A glutamate in a loop of the target, a DUF6884 domain-containing protein, stands out at the binding site: in the starting nanobody complex, two binder arginines pair with its charge and a binder tyrosine hydrogen-bonds to it. All structures and binding changes described here are computed for each variant, not measured.

Target sequence: MKIYITHCSAQKNDLVKGSAVPPDVLYTSSKIQGFINNCKKLNVEWAIFSDLYGVIFSYEQIEWYDKHPNKVTETEYQQLLSEFDEKLRNYSEIWFYHHPKYFHKIYKRILDETTLKNKLHTFTHIYEIT

Starting nanobody sequence: DVQLQASGGGSVQAGGSLRLSCVASQNINRFINMGWYRQVPGSQRERVALIARITTIYAGSVEGRFTISRDNAKNSIYLQMNNLKPEDSAVYYCRAGGRASYWGQGTQVTVSS

Predicted structure:
Amino acid sequence: MKIYITHCSAQKNDLVKGSAVPPDVLYTSSKIQGFINNCKKLNVEWAIFSDLYGVIFSYEQIEWYDKHPNKVTETEYQQLLSEFDEKLRNYSEIWFYHHPKYFHKIYKRILDETTLKNKLHTFTHIYEIT
Amino acid sequence: DVQLQASGGGSVQAGGSLRLSCVASQNINRFINMGWYRQVPGSQRERVALIARITTIYAGSVEGRFTISRDNAKNSIYLQMNNLKPEDSAVYYCRAGGRASYWGQGTQVTVSS
């Protein structure tokens, strides 16, 4: 079983503040919506990696938030890494989006330090989703 | 089946403190988030505090006065409310987030001026 993951963005749906919604309703950037729509079209599993929540599966109910990756503390980072490994351990392939130029150091650090590195792949364009 | 039981409400004079508790019927590690919400009659329920595993977020009106915490061993979250004001009077609810939102029963907080 494989899963495709992209990191979150600052663009969120302000109309859902105060409500719990799935991530495809919360995140509004064209890149994330394009990613989600492609995964749905191909019927592949997908998730969003959040600086607050960690790995958000497509079916999980979450709330609007404002958290910058620069404000993730070392203790928070260790928890995000632990949860990344725990939530994804049963996948045989994990595909994480890596923009070739703009990729925050916290996401880079997750990819470098995960215990799941042997089944971790990166992709740069949604066309690589199969 | 997830059940949440909120308690600890009551009446207090302005400037006082209360501590709310919310006990879950299941291991709270399975929830992506938990939080405290409040509602006055005729208004929408508003988020007061949210906790992921350790990261917390507060409404601006309570920041510095309220503290959310969790105790995994007791399957509980708490809300320590200090320097209470009359505008903090509301029914307080706890929530856990996963495949659905799970809500506890409310507990009334009344702050007299």
């Amino acid at each position: 079983m494989k899963i495709y993951i992209t990191h979150c963005s600052a663009q969120k749906n302000d109309l859902v503040k105060g409500s719990a919604v799935p991530p495809d309703v919360l995140y509004t950037s064209s890149k994330i919506q394009g990613f989600i729509n492609n995964c749905k079209k191909l019927n592949v599993e997908w998730a969003i990696f959040s600086d607050l929540y960690g790995v958000i599966f497509s079916y999980e109910q979450i709330e609007w938030y404002d958290k910058h990756p620069n404000k993730v503390t070392e203790t928070e980072y260790q928890q995000l890494l632990s949860e990344f490994d725990e939530k994804l351990r049963n996948y045989s392939e994990i595909w994480f989006y890596h923009h070739p130029k703009y990729f925050h150091k916290i996401y880079k650090r997750i990819l470098d330090e995960t215990t799941l590195k042997n089944k971790l792949h990166t992709f740069t364009h949604i066309y690589e989703i199969t | 089946d997830v059940q949440l039981q909120a308690s600890g409400g009551g009446s207090v004079q302005a400037g006082g403190s209360l501590r709310l508790s919310c006990v879950a019927s299941q291991n709270i590690n399975r929830f992506i988030n938990m939080g405290w919400y409040r509602q006055v009659p005729g208004s929408q329920r508003e988020r007061v505090a949210l906790i992921a595993r350790i990261t917390t977020i507060y409404a601006g009106s309570v920041e510095g006065r309220f503290t959310i915490s969790r105790d995994n061993a007791k399957n509980s979250i708490y809300l320590q409310m200090n320097n209470l004001k009359p505008e903090d009077s509301a029914v307080y609810y706890c929530r856990a987030g996963g495949r659905a939102s799970y809500w506890g029963q409310g507990t009334q907080v009344t702050v007299s001026s």

Numbering runs sequentially along each chain and follows no antibody scheme. The glutamate is target Glu63, and those binder partners are Arg47, Arg95 and Tyr37. Each candidate carries mutations in the binder and is compared with the incumbent, the best design so far.

## Candidate 1: Asn33Pro

With Asn33Pro in CDR1, predicted affinity is much lower. Asn33 rests against target Tyr53, whereas the mutant cannot be placed reliably on the target. Proline restricts the backbone and removes its amide hydrogen, which the starting loop may accommodate poorly.

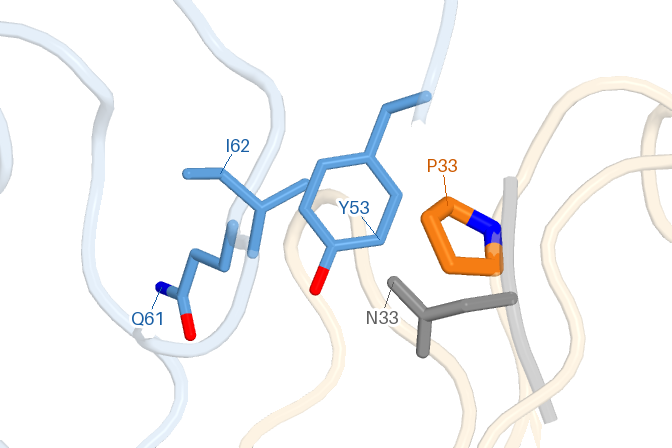
Asn33Pro is shown with target Tyr53, Gln61 and Ile62, with the old side chain in gray, the new one in orange and target residues in blue. Dashes in these pictures mark polar contacts in a single prediction; a bond that most other predictions lack is treated as absent in the text.

## Candidate 2: Arg95Gln and Arg99Lys

The CDR3 pair Arg95Gln and Arg99Lys is predicted to destabilize the complex severely. In the incumbent, Arg95 forms a salt bridge with target Glu63, and Arg99 lies against target Tyr59. Neutral glutamine cannot keep that charge pair, which is a plausible cause of the loss. However, the mutant's binding geometry is uncertain and neither mutation is tested alone.

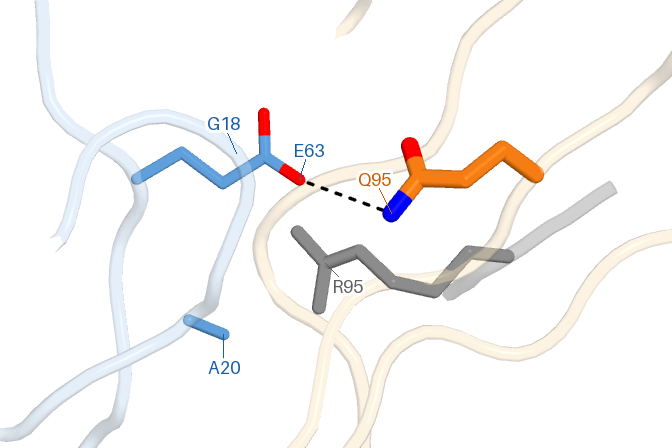
Arg95Gln is shown with target Gly18, Ala20 and Glu63.

## Candidate 3: Ile32Asn

Ile32Asn in CDR1 makes the modelled interaction much weaker. Ile32 nestles among target Tyr53, Ile56, Glu60 and Ile62, a largely hydrophobic patch. No dependable arrangement emerges for the mutant, but a polar amide probably substitutes poorly for that packing in this background.

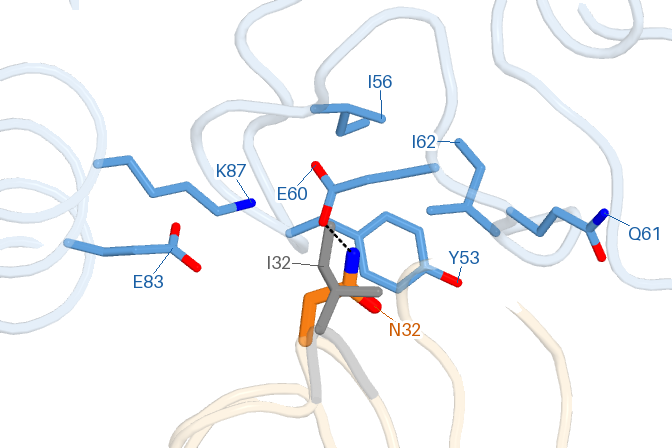
Ile32Asn appears among target residues including Tyr53, Ile56, Glu60 and Ile62.

## Candidate 4: Ile57Tyr

The CDR2 mutant Ile57Tyr is expected to be a much weaker binder. Ile57 makes an aliphatic contact with target Leu52. The larger, rigid tyrosine ring may not fit the same space, although the mutant complex is too uncertain to show a clash.

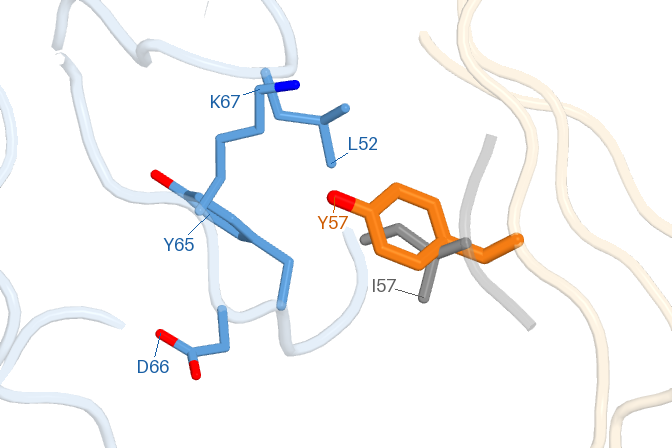
Ile57Tyr is drawn beside target Leu52, Tyr65, Asp66 and Lys67.

## Candidate 5: Asn33Leu

Asn33Leu in CDR1 is predicted to be strongly deleterious. Leucine could in principle take over the asparagine's contact with target Tyr53, yet the nanobody finds no convincing position. Added hydrophobicity alone seems insufficient here, and side-chain shape or loop conformation may matter more.

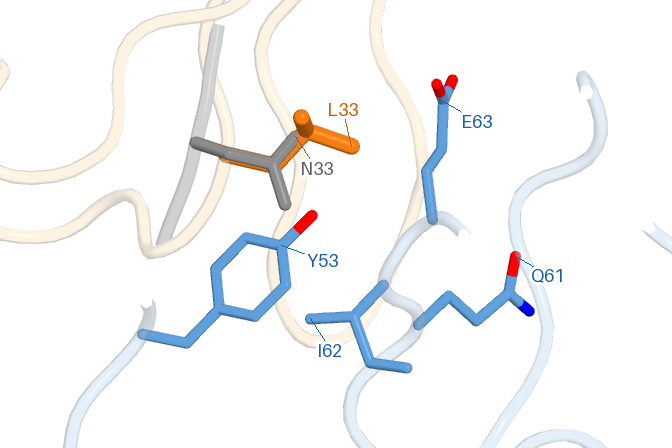
Asn33Leu is shown with target Tyr53, Gln61, Ile62 and Glu63.

## Candidate 6: Leu50Phe

Leu50Phe in CDR2 is predicted to be roughly neutral. Leu50 touches target Glu63, while the phenylalanine leans on target Tyr53 instead. Binder Ala52 also gains contact with that tyrosine, but packing is lost between binder Thr55 and target Glu76, and between binder Ile57 and target Leu52. The gains and losses appear to cancel, and the mutation is not kept.

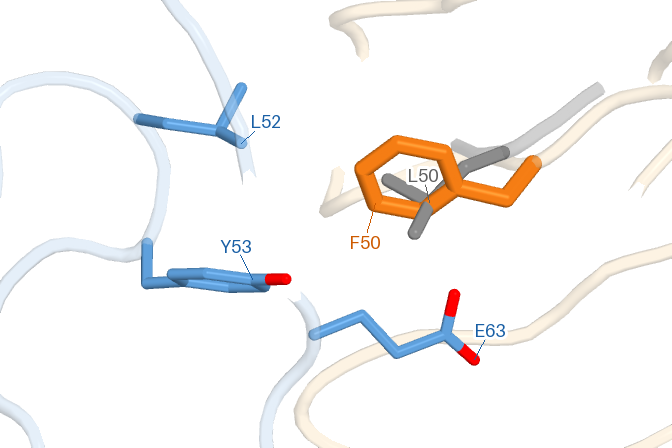
Leu50Phe is drawn with target Leu52, Tyr53 and Glu63.

## Candidate 7: Ala52Tyr

Predicted affinity is far lower for Ala52Tyr in CDR2. The alanine's methyl group sits directly against target Leu52, and the tyrosine variant yields no trustworthy complex. A likely reading is that this close approach leaves too little room for an aromatic ring.

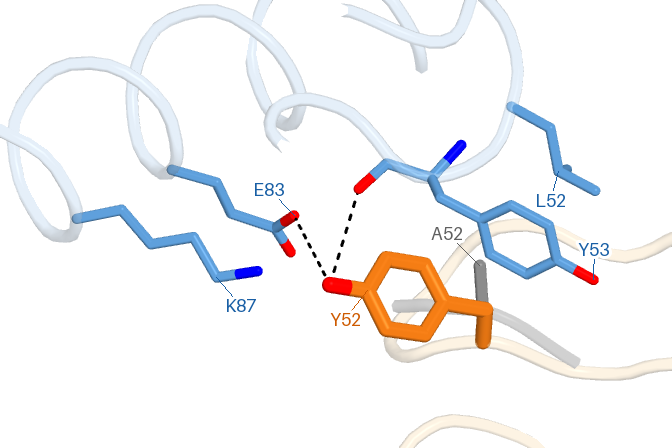
Ala52Tyr appears with target Leu52, Tyr53, Glu83 and Lys87.

## Candidate 8: Ile32Phe

The modelled interaction gets much weaker with Ile32Phe in CDR1. Phenylalanine preserves the hydrophobic character that isoleucine presents to target Tyr53, Ile56 and Ile62, but its own contacts cannot be assigned with confidence. The patch seems sensitive to size and shape, with a flat ring a poor replacement for a branched chain.

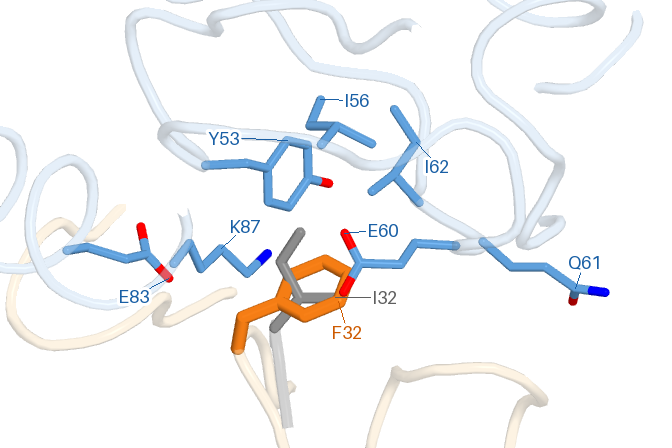
Ile32Phe is shown among target residues including Tyr53, Ile56, Glu60 and Ile62.

## Candidate 9: Ile32Ser and Thr55Ala

Combining Ile32Ser in CDR1 with Thr55Ala in CDR2 is predicted to be deleterious. Serine lacks most of the packing surface of Ile32. Thr55 contacts target Leu52, Lys67 and Glu76 and hydrogen-bonds to the last, whereas alanine is smaller and has no hydroxyl. Either mutation could contribute, and without a reliable structure it remains unexplained why the penalty is milder than for Ile32Asn alone.

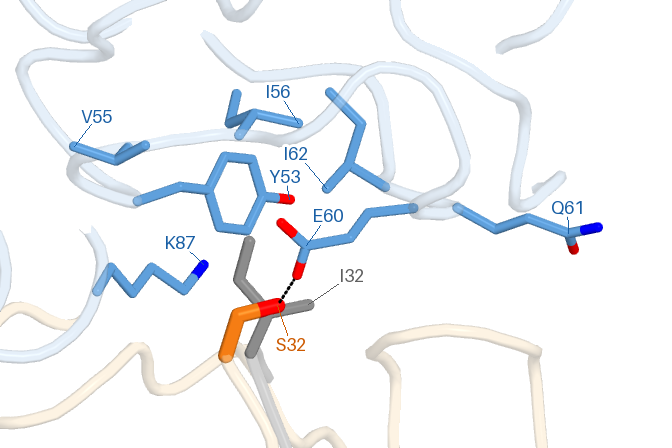
Ile32Ser is drawn with target residues including Tyr53, Ile56, Glu60 and Ile62.

## Candidate 10: Ile32Val

The CDR1 variant Ile32Val is expected to be a weaker binder. Valine keeps the contacts with target Tyr53, Glu60 and Ile62 but, being one carbon smaller, no longer reaches target Ile56. Retaining the branched shape and most of the packing probably explains why it costs less than asparagine or phenylalanine.

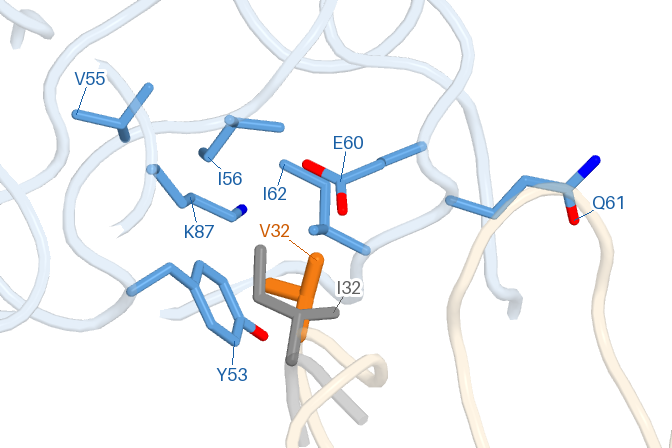
Ile32Val appears with target residues including Tyr53, Ile56, Glu60 and Ile62.

## Candidate 11: Leu50Gln

Leu50Gln in CDR2 is predicted to destabilize the complex greatly. Leucine lies against target Glu63, while the glutamine's placement is unresolved. Because phenylalanine is tolerated here, the position appears to need nonpolar bulk despite its charged neighbor. The starting design remains the incumbent.

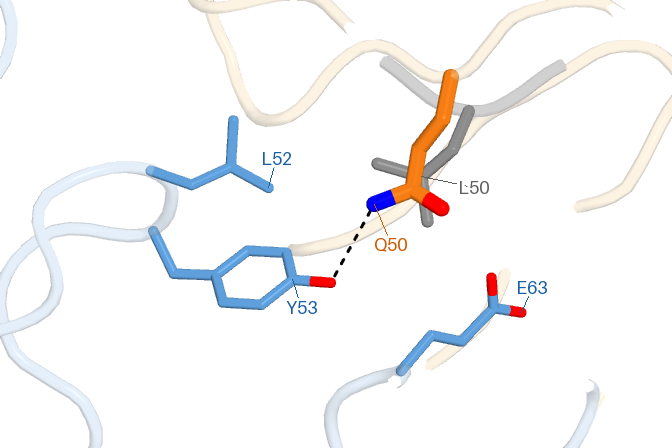
Leu50Gln is shown beside target Leu52, Tyr53 and Glu63.

## Candidate 12: Ser101Thr

With Ser101Thr in CDR3, predicted affinity is higher. Serine only grazes target Ala20, whereas threonine packs against it, presumably helped by its extra methyl group. Binder Asn33 also gains a hydrogen bond to the backbone of target Gln61, suggesting that the effect extends to CDR1. This candidate becomes the incumbent.

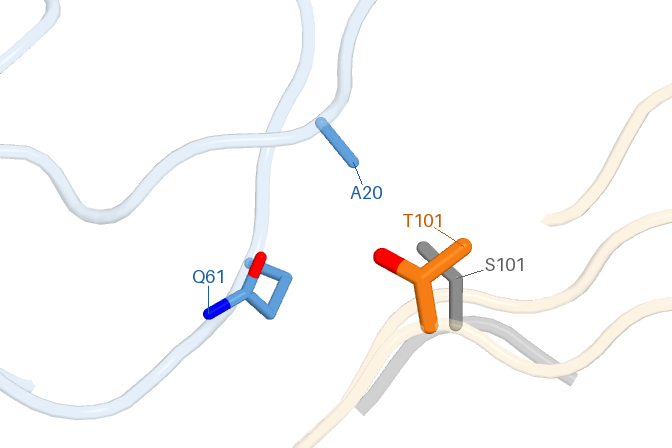
Ser101Thr is drawn with target Ala20 and Gln61.

## Candidate 13: Ile32Asn and Gly97Ser

Adding Ile32Asn in CDR1 and Gly97Ser in CDR3 is predicted to stabilize the complex. Asn32 exchanges the isoleucine's packing for a hydrogen bond to target Glu60. Ser97 settles against target Gln61, which glycine scarcely reaches.

Ile32Asn alone is strongly unfavorable in the starting design, so its effect seems to depend on context. Ser97, Thr101 or both may steady the interface enough for a polar contact to serve at position 32, but no candidate separates their roles. Both new mutations are carried forward with Ser101Thr.

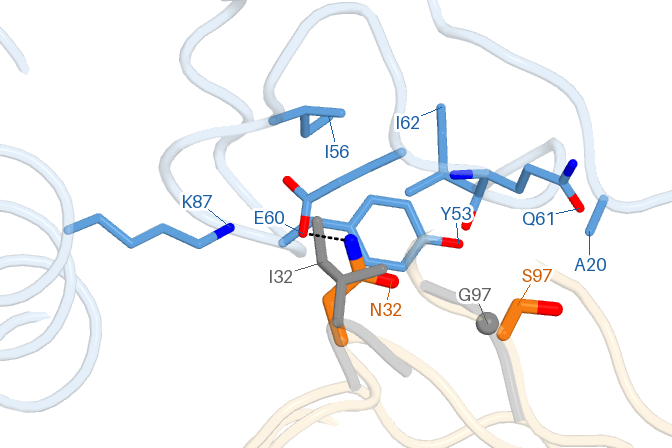
Ile32Asn and Gly97Ser are shown with target residues including Ala20, Tyr53, Glu60 and Gln61.

## Candidate 14: Arg53Val

Arg53Val in CDR2 weakens the modelled interaction. Valine preserves the arginine's contact with target Gln79 but cannot form its salt bridge with target Glu83 on the same helix. Binder Ala52 also loses contact with target Leu52, as does binder Ile54 with target Glu76. The charge pair may therefore help hold this stretch of CDR2 in place, and Arg53 is retained.

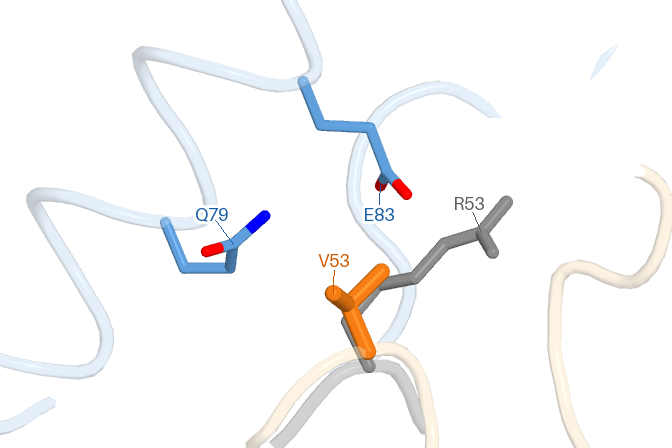
Arg53Val appears beside target Gln79 and Glu83.

## Candidate 15: Arg53Gly and Thr55Ser

Predicted affinity is lower with the CDR2 pair Arg53Gly and Thr55Ser. Glycine gives up the packing on target Gln79 and the salt bridge, leaving only a marginal contact with target Glu83. Serine keeps the hydrogen bond to target Glu76 but loses threonine's packing against target Leu52, Lys67 and Glu76. Both losses may matter, and neither mutation is kept.

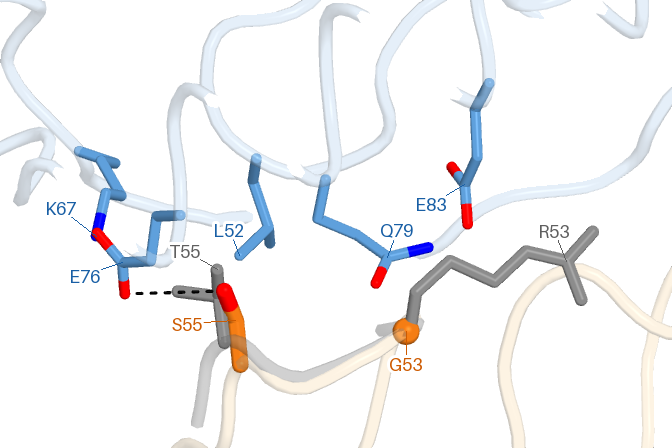
Arg53Gly and Thr55Ser are drawn with target Leu52, Lys67, Glu76, Gln79 and Glu83.

## Candidate 16: Asn33Pro

In the current incumbent, Asn33Pro in CDR1 is predicted to be beneficial. Proline forfeits the asparagine's hydrogen bond to the target Gln61 backbone, but its ring extends the packing from target Tyr53 to Ile62 and Glu63 as well. Binder Asn32 gains a hydrogen bond to the backbone of target Tyr53, while binder Ser97 loses its packing on target Gln61.

The same mutation carries a large predicted penalty in candidate 1. One interpretation is that proline's fixed backbone suits the loop once its neighbor is Asn32, although the CDR3 mutations could also be responsible. The mutation is kept.

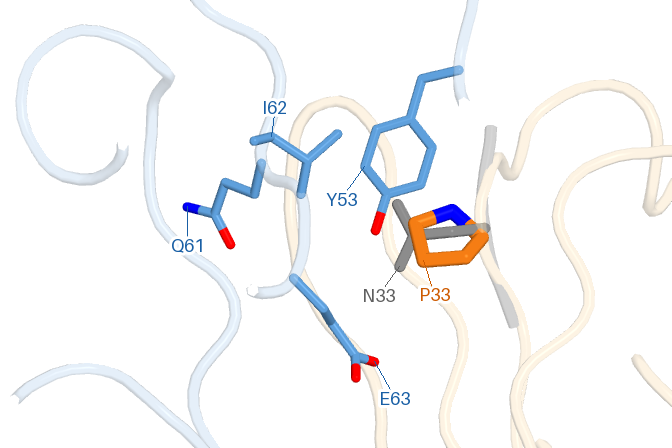
Asn33Pro is shown with target Tyr53, Gln61, Ile62 and Glu63.

## The resulting design

The best design overall is candidate 16, which carries Ile32Asn, Asn33Pro, Gly97Ser and Ser101Thr. It is expected to be a much stronger binder than the starting nanobody, and its interface is predicted with confidence.

Final sequence: DVQLQASGGGSVQAGGSLRLSCVASQNINRFNPMGWYRQVPGSQRERVALIARITTIYAGSVEGRFTISRDNAKNSIYLQMNNLKPEDSAVYYCRASGRATYWGQGTQVTVSS

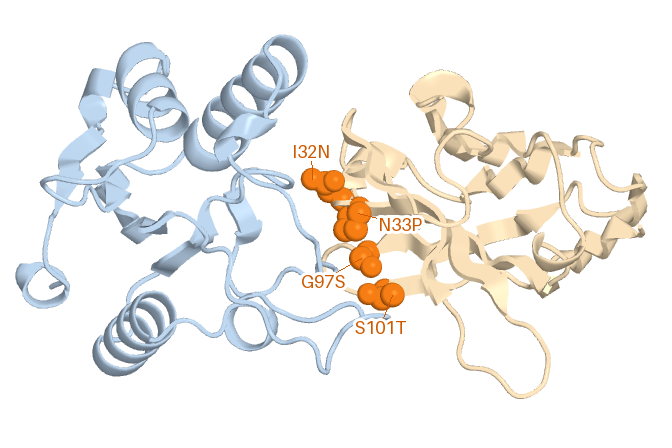
The whole final complex is shown with the target in pale blue, the binder in pale orange and the side chains that differ from the start as orange spheres.

## What the target wants from a binder

The predictions favor positive charges and hydrogen-bond donors facing the target's glutamates. Binder Arg47, Arg95 and Tyr37 engage target Glu63, though the two framework residues are never varied. Along the target helix, binder Arg53 pairs with Glu83 and binder Thr55 offers Glu76 both a hydrogen bond and packing, while binder Ile54 lies against Thr75, Glu76 and Gln79. Every candidate that replaces Arg53, Thr55 or Arg95 has lower predicted affinity, although only Arg53 is tested alone.

Near target Leu52 and Tyr53, the predictions favor a nonpolar side chain at binder position 50, a small one at 52 and isoleucine at 57. Glutamine at 50 and tyrosine at 52 or 57 are best avoided. In CDR3, threonine is preferred to serine at 101, where in the final complex it packs against target Ala20 and hydrogen-bonds to target Gln61 alongside the backbone of binder Gly98.

The CDR1 preferences depend on context. The starting background favors isoleucine at 32 over the smaller, aromatic and polar replacements tried, and disfavors proline or leucine at 33. With Ser97 and Thr101 present, the best prediction has Asn32 bonded to the backbone of target Tyr53 and Pro33 packed against target Tyr53, Ile62 and Glu63. The predictions thus favor keeping these residues as a set, and argue against introducing either CDR1 mutation alone.